# A nanobody against an avian immunoglobulin domain

A methionine lies on a strand of our target, an immunoglobulin domain-containing protein from birds (Neognathae), with a hydrophobic patch on one side and a short polar loop on the other. What should a nanobody offer such a surface? The structures and outcomes that follow come from a structure prediction model, and nobody has measured binding.

The target: MIISKAKTNGVIDQSPLSVIAQQGESINITCTLESAHEEIIFFKAHIQLEKLLHASSQKAVTISHAFANRLEFSNQEKELVITLHNLQKNDTDMYVCAAVLKNSLTMSESGTMVLVEGTVCLIRNN

The starting nanobody: QVQLVESGGGLVQAGGSLRLSCAASGSILRYARVGWYRQAPGKQRELVAAITSTGSTNYADSVKGRFTLSRDNAKNTVYLQMNSLKPEDTAVYYCNVELLESYWGQGTQVTVSS

Computed backbone of the complex, before any changes:
Amino acid sequence: MIISKAKTNGVIDQSPLSVIAQQGESINITCTLESAHEEIIFFKAHIQLEKLLHASSQKAVTISHAFANRLEFSNQEKELVITLHNLQKNDTDMYVCAAVLKNSLTMSESGTMVLVEGTVCLIRNN
Amino acid sequence: QVQLVESGGGLVQAGGSLRLSCAASGSILRYARVGWYRQAPGKQRELVAAITSTGSTNYADSVKGRFTLSRDNAKNTVYLQMNSLKPEDTAVYYCNVELLESYWGQGTQVTVSS
Repeated sequence: MIISKAKTNGVIDQSPLSVIAQQGESINITCTLESAHEEIIFFKAHIQLEKLLHASSQKAVTISHAFANRLEFSNQEKELVITLHNLQKNDTDMYVCAAVLKNSLTMSESGTMVLVEGTVCLIRNN
Repeated sequence: QVQLVESGGGLVQAGGSLRLSCAASGSILRYARVGWYRQAPGKQRELVAAITSTGSTNYADSVKGRFTLSRDNAKNTVYLQMNSLKPEDTAVYYCNVELLESYWGQGTQVTVSS
């Protein structure tokens, strides 16, 4: 018997569940939607609550100041791919996809836990 | 954009207990700060208790030791257990959900008779 993760309409499947990045690297976060939605929202939610991306077909795309030159996305039918560039240690957080359908907000149940590790430039202290 | 359903209010004698529930759609409570506020007639709405997405709680001094917040992410519900109720706890209790926007429930009446 297969235990299905899909329980209801509007479920957002997000991957990866976690990622470890080095400072300065880029990562991709993929969110698969079960249906077309009116709005897409991407935010960080564990250490600091902050909306990073808000997009819809009817409104201008908004990207937060903190990620203005570091976030790219593609929104193809039922797949949203978000690329976060030049990650820094203070970008460590839980990142969550959300979507709005008929004035109802649905969020990824898992999110993506991103840990950004520093590149140690000082270990040459011999 | 968020549907909040409050329940659990009612009439209870002093010393009694009630459990309020705040249920939300869309897995939002997993990531949100949830607060319970109350408003007695002729008074301003005041914070009673709040819980962060990570489970940290904060209580008004008037309810510490008597009220307990908890979160059930599987049911997307936050509970306020109210014990040792006093007539001065009589109020309309409101669920507040803070995530990307602030959302409020319609309120549930709690009446504590002496």

Residues are numbered sequentially along each chain, without an antibody numbering scheme. That methionine is the target's Met107. At the start, the binder's Gln1 and Gly26 make backbone-to-backbone hydrogen bonds with target Leu105 and Met107, respectively. In CDR1, Ile28 touches Met107, Arg30 holds the target's Glu109, and Tyr31 lies on its Phe43, Ala45, Val96 and Met107 while hydrogen bonding to the Ser108 and Glu109 backbone. In CDR3, Leu99 and Leu100 meet the target around Phe43.

Every mutation is in the binder, and each step is built on, and compared with, the best design so far.

## Step 1

What happens with G26A/R30D/Y31H/L99V?

Prediction: The set is severely damaging, and no reliable pose emerges. Four contacting residues change at once. Asp30 would put a negative charge near target Glu109, but its share of the blame is unknown.

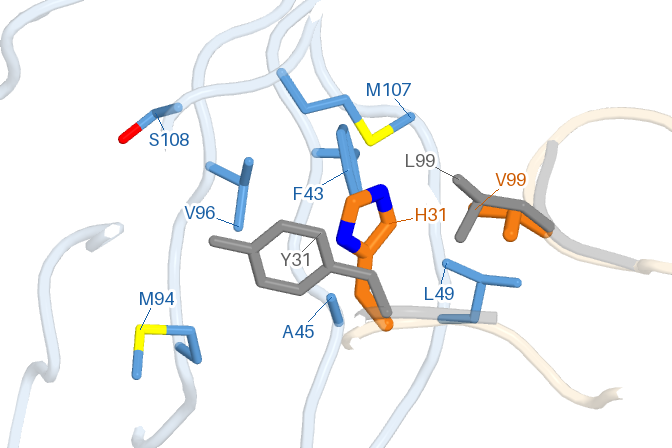
Y31H and L99V, overlaid on the earlier pose near target Phe43, Leu49 and Met107, with old side chains gray, new ones orange and target residues blue. Here and below, any dashes link polar atoms that lie close in one sampled model; the text counts only contacts that most of the models share.

## Step 2

How does I28V/S53N/L100W/E101D fare?

Prediction: Predicted affinity is higher, and all four mutations are carried forward. Trp100 keeps leucine's contacts with target Ile41, Phe43 and Lys51 and adds Leu49, Leu105 and Met107, as suits a broad ring on a hydrophobic surface. In CDR2, Asn53 hydrogen bonds to the target's Ala45 backbone, which serine only grazed. Val28 still touches Met107, and position 101 still has no lasting contact. The binder's Ser27 gains a bond to Glu109, while its Leu99 leaves Phe43. No single mutation can take the credit.

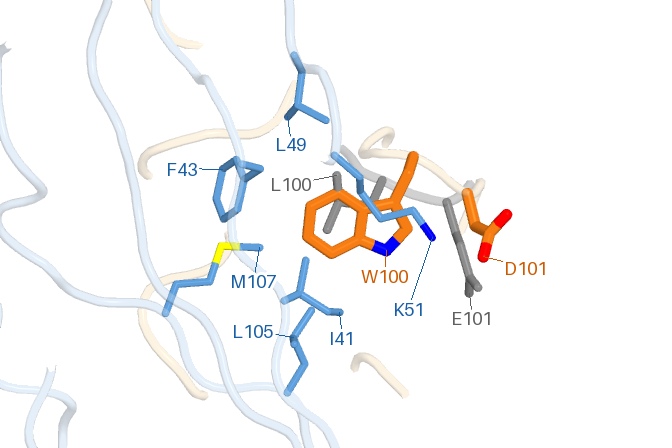
L100W and E101D, with target Ile41, Phe43, Leu49, Lys51, Leu105 and Met107.

## Step 3

What do two larger CDR1 residues, G26W/S27L, do?

Prediction: The pair is damaging. Trp26 rests on target Leu105 and Met107, but glycine's backbone bond to Met107 goes, as does Gln1's to Leu105. Leu27 cannot replace serine's hydrogen bond to target Glu109. The new packing apparently fails to repay the lost bonds.

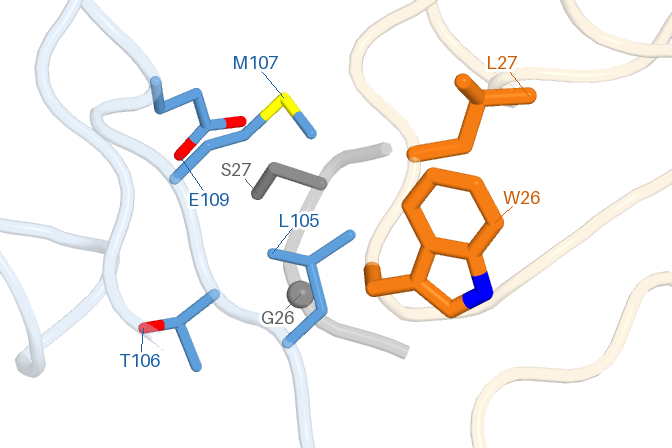
G26W and S27L beside target Leu105, Met107 and Glu109.

## Step 4

And G26T/Y31M?

Prediction: Predicted affinity is much lower, with no dependable pose. Threonine adds a branched side chain where the binder's backbone meets the target's, and methionine has neither tyrosine's ring nor its hydroxyl. Either could be responsible.

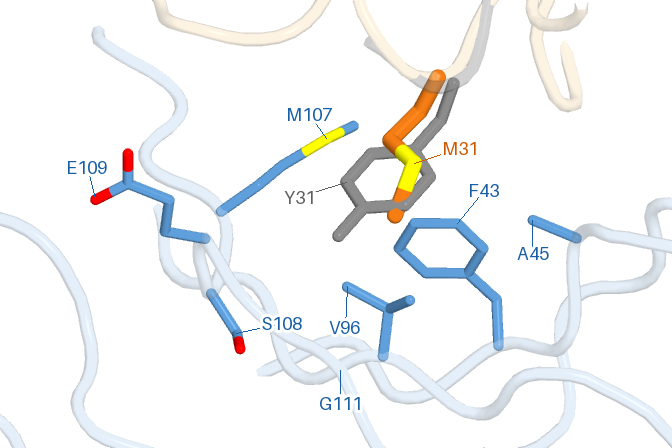
Y31M with target Phe43, Ala45, Val96 and Met107.

## Step 5

What follows from R30G alone?

Prediction: It is damaging. Arg30 lay against target Glu109 and hydrogen bonded to its backbone, whereas glycine makes no lasting contact. Binder Gly26 also loses its bond to Met107, and Trp100 its contact with Leu49, so the arginine may help steady the wider interface.

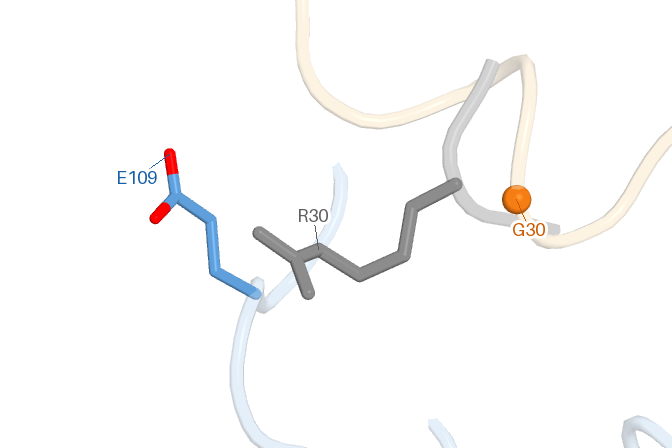
R30G beside target Glu109.

## Step 6

How about G26M by itself?

Prediction: This one mutation is severely damaging, and the model cannot place the binder with confidence. Glycine permits close approach and backbone angles that other residues resist. Either property could support its bond to target Met107.

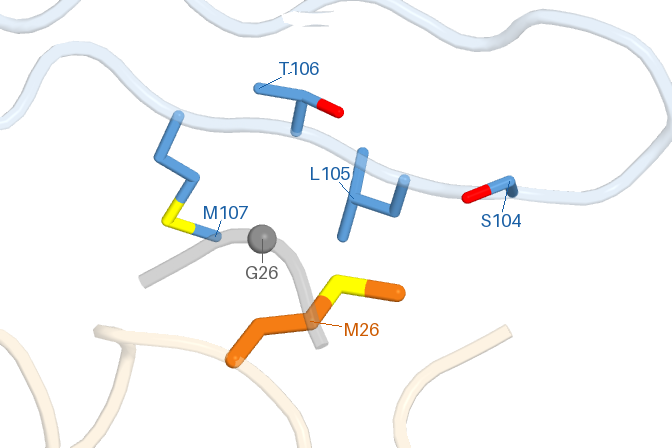
G26M along target Ser104, Leu105, Thr106 and Met107.

## Step 7

Where does Y31F/L99S take us?

Prediction: Predicted affinity is lower. The pose shifts, and Phe31 stays on the hydrophobic patch, even reaching target Met94, but without a hydroxyl it loses the bonds to the Ser108 and Glu109 backbone. Ser99 gives up target Leu49 and Met107 and only brushes Lys51. Binder residues 26 and 27 lose their hydrogen bonds too.

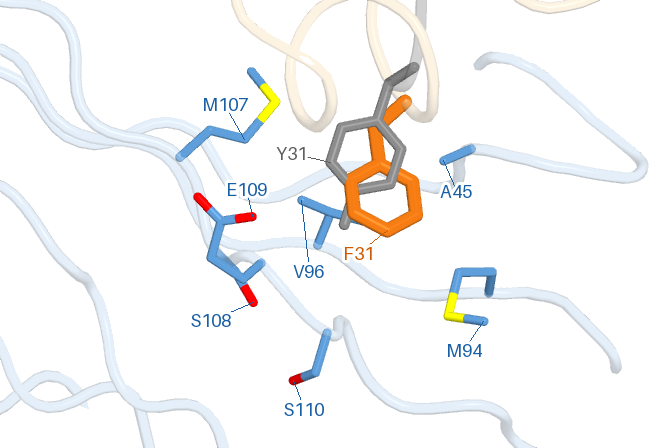
Y31F with target Met94, Val96, Met107, Ser108 and Glu109.

## Step 8

What if CDR1 takes S27W/V28I/R30N/Y31M?

Prediction: The combination is highly damaging and yields no trustworthy pose. It replaces three side chains that hydrogen bonded to target Glu109, a plausible cause, though the contacts cannot confirm it.

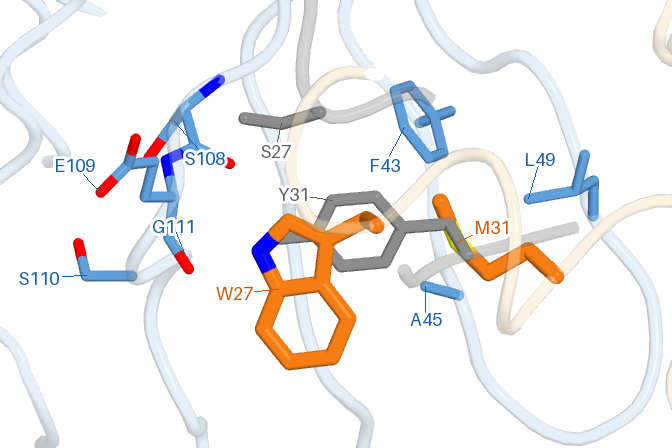
Y31M and S27W near target Phe43, Ala45, Ser108 and Glu109.

## Step 9

What is the effect of G26R/S27G/V28I/Y31F?

Prediction: Predicted affinity drops. Arg26 skims several target residues but loses the backbone bond to Met107. Gly27 drops the bond to target Glu109, and Phe31 keeps tyrosine's packing without its hydrogen bonds. Binder Asn53 also releases Ala45. Ile28 adds a contact with target Leu105, seemingly too little to compensate.

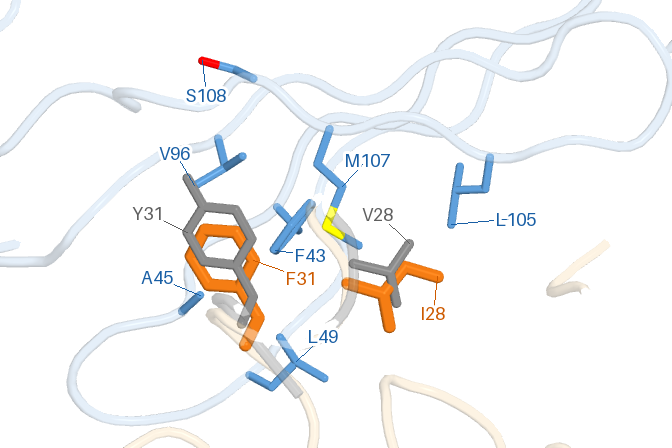
Y31F and V28I with target Phe43, Val96, Leu105 and Met107.

## Step 10

How does V28H/Y31H/N53Q/L99I compare?

Prediction: It is strongly damaging, and the pose is uncertain. Polar histidines replace two residues that lay on target Met107, perhaps a poor match for it, but the changes in CDR2 and CDR3 may also contribute.

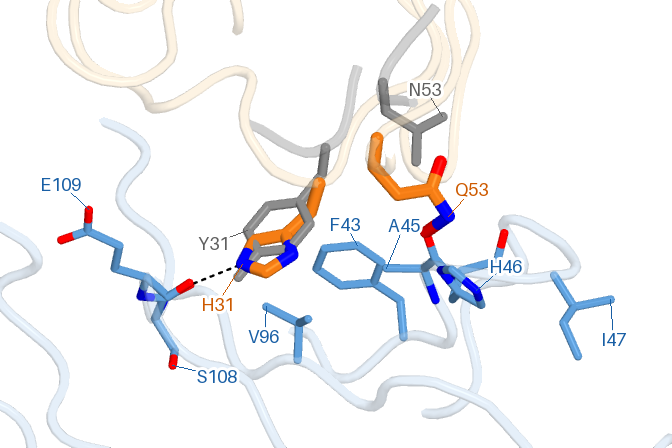
Y31H and N53Q near target Phe43, Ala45, His46 and Val96.

## Step 11

What about S27D/Y31H/N53R/L99F?

Prediction: Predicted affinity is far lower. His31 retains only target Phe43 and Ala45 and loses tyrosine's hydrogen bonds. Asp27 trades target Glu109 for a backbone bond to Leu105, while binder Gln1 and Gly26 lose their backbone bonds. Arg53 adds target Leu49 and Phe99 adds Phe43, a reminder that local gains can accompany an overall loss.

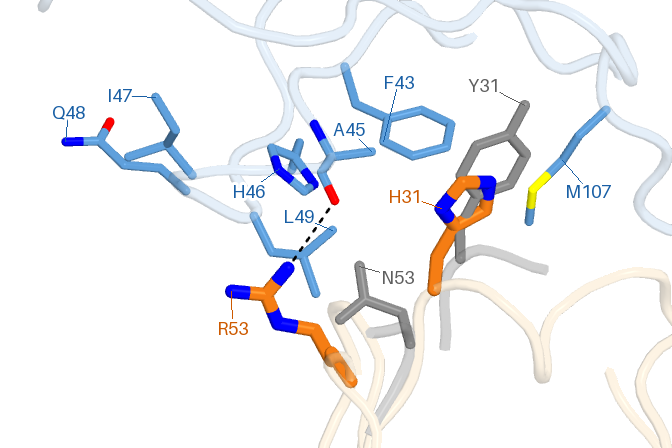
Y31H and N53R with target Phe43, Ala45, His46 and Leu49.

## Step 12

What comes of S27Y/V28T/Y31M/W100Y?

Prediction: The set is severely damaging, leaving no credible pose. The ring at binder position 31 is gone and the one at 100 shrinks, which may weaken the cover over target Phe43 and Met107.

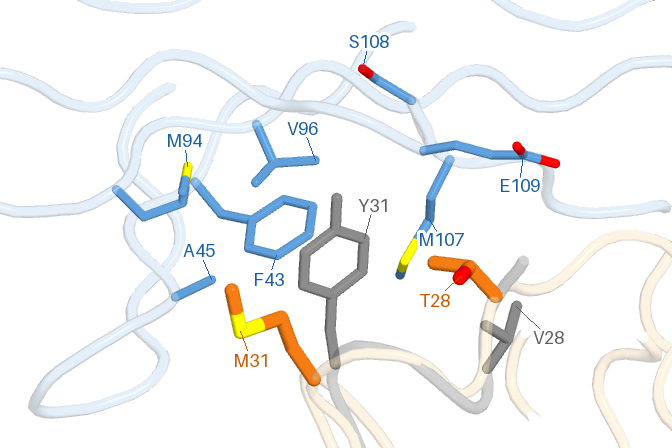
Y31M and V28T, overlaid on the earlier pose near target Phe43, Val96 and Met107.

## Step 13

And G26L/S27L/Y31S/W100I?

Prediction: Predicted affinity falls steeply, and the model settles on no pose. The binder loses Gly26, the Ser27 hydroxyl and both rings that covered the hydrophobic patch, so the causes cannot be separated.

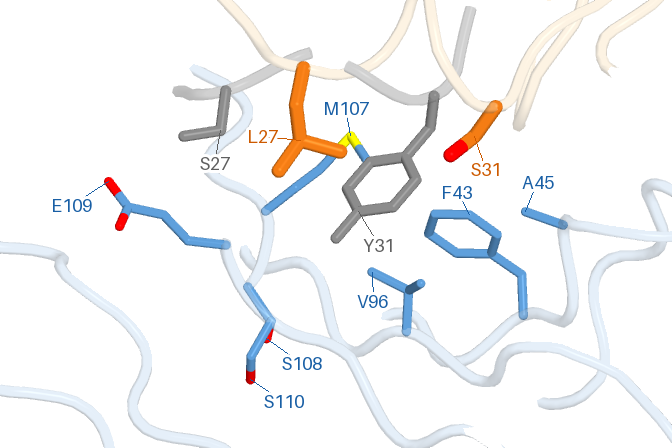
Y31S and S27L near target Phe43, Met107 and Glu109.

## Step 14

How does the interface respond to G26W/S27T/V28P/W100F?

Prediction: The mutations are heavily damaging. In a shifted pose, Trp26 bonds to the backbone of target Leu105 instead of Met107, and binder Gln1 loses its own bond there. Thr27 moves from target Glu109 to Leu105, and Pro28 stays on Met107. Phe100 keeps tryptophan's contacts except Met107. CDR1 seems to have slipped along the target strand.

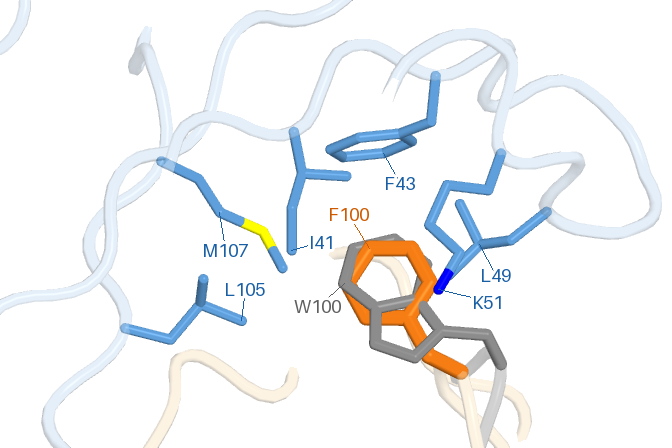
W100F with target Ile41, Phe43, Leu49, Lys51, Leu105 and Met107.

## Step 15

What does S27N do alone?

Prediction: It is advantageous and is carried forward. Serine bonded to target Glu109; asparagine bonds to the Met107 backbone and rests against both residues. Its longer, amide-tipped side chain probably fits this strand edge better, even though binder Trp100 loses Leu49.

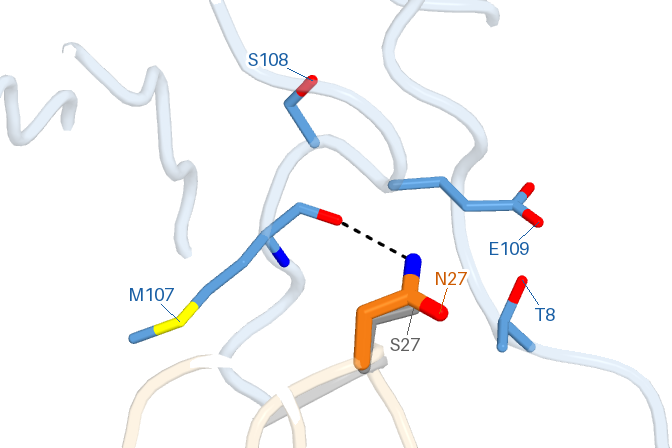
S27N beside target Met107, Ser108 and Glu109.

## Step 16

What happens with G26L/L99T?

Prediction: Predicted affinity is much lower. Leu26 touches target Leu105 but loses the backbone bond to Met107, and binder Gln1 loses its bond as well. Thr99 exchanges target Met107 for Leu49. Given step 6, replacing the glycine is the likelier cause.

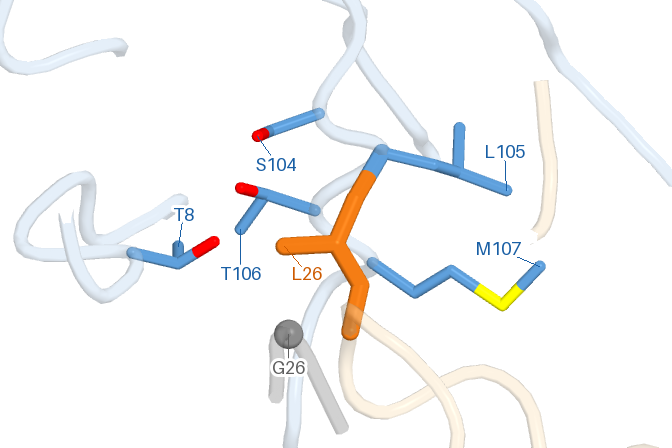
G26L along target Leu105, Thr106 and Met107.

## Step 17

And with Y31W/L99T?

Prediction: The pair is advantageous, and both mutations are kept. Trp31 retains tyrosine's packing and extends to target Met94, Ser110 and Gly111. It still bonds to the Ser108 backbone, though no longer to Glu109. A larger ring with a hydrogen-bond donor plausibly suits this patch and its polar rim. Thr99 touches target Leu49 as well as Met107, and binder Trp100 regains Leu49. Neither mutation is tested alone, but Thr99 is evidently tolerated here.

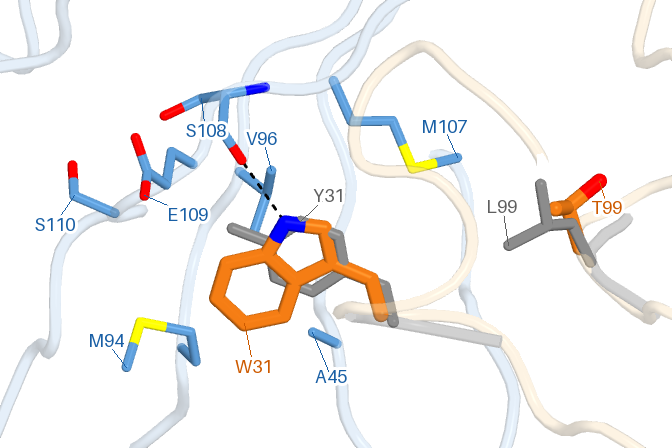
Y31W and L99T with target Met94, Val96, Met107 and Ser108.

## Step 18

How does N27S/W31Y/A32S/R33N fare?

Prediction: Predicted affinity is far lower. Ser27 loses the bond to target Met107. Tyr31 recovers the Glu109 bond but gives up target Met94, Ser110 and Gly111. Positions 32 and 33 have little contact before or after, so the contacts cannot explain any part they play.

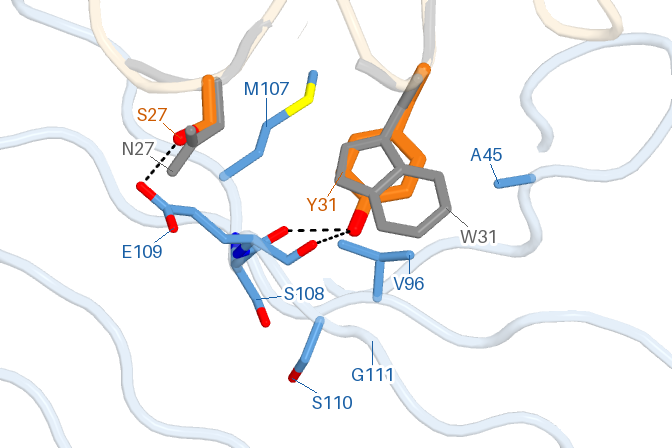
W31Y and N27S with target Val96, Met107, Ser108 and Glu109.

## What this target wants

The best design overall comes from step 17. It carries S27N/I28V/Y31W/S53N/L99T/L100W/E101D and has a confidently modelled interface, with predicted affinity far above the start.

Its sequence: QVQLVESGGGLVQAGGSLRLSCAASGNVLRWARVGWYRQAPGKQRELVAAITNTGSTNYADSVKGRFTLSRDNAKNTVYLQMNSLKPEDTAVYYCNVETWDSYWGQGTQVTVSS

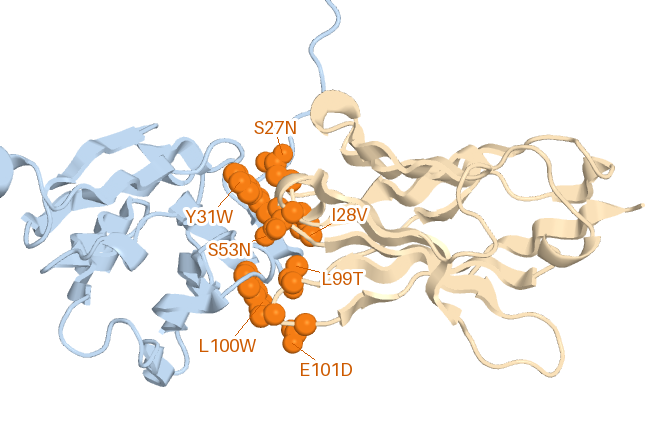
The final complex, with the target pale blue, the binder pale orange and side chains that differ from the start as orange spheres.

The predictions favor a binder that surrounds target Met107 and hydrogen bonds along the neighboring backbone. Large aromatics at binder positions 31 and 100 cover the hydrophobic patch around Phe43, with tryptophan at both in the best design and its ring nitrogen available for bonding at 31. Gly26 and Gln1 supply backbone bonds, Asn27 adds an amide beside Met107, and Arg30 holds target Glu109. Val28 and Thr99 provide compact packing and Asn53 reaches the target's Ala45 backbone, though none of these three was tested alone.

The predictions argue against replacing Gly26, stripping the side chain from Arg30, or putting histidine, methionine or serine at 31, although those last changes always came with others. They also discourage adding bulk to CDR1 when it costs the hydrogen bonds along the target strand.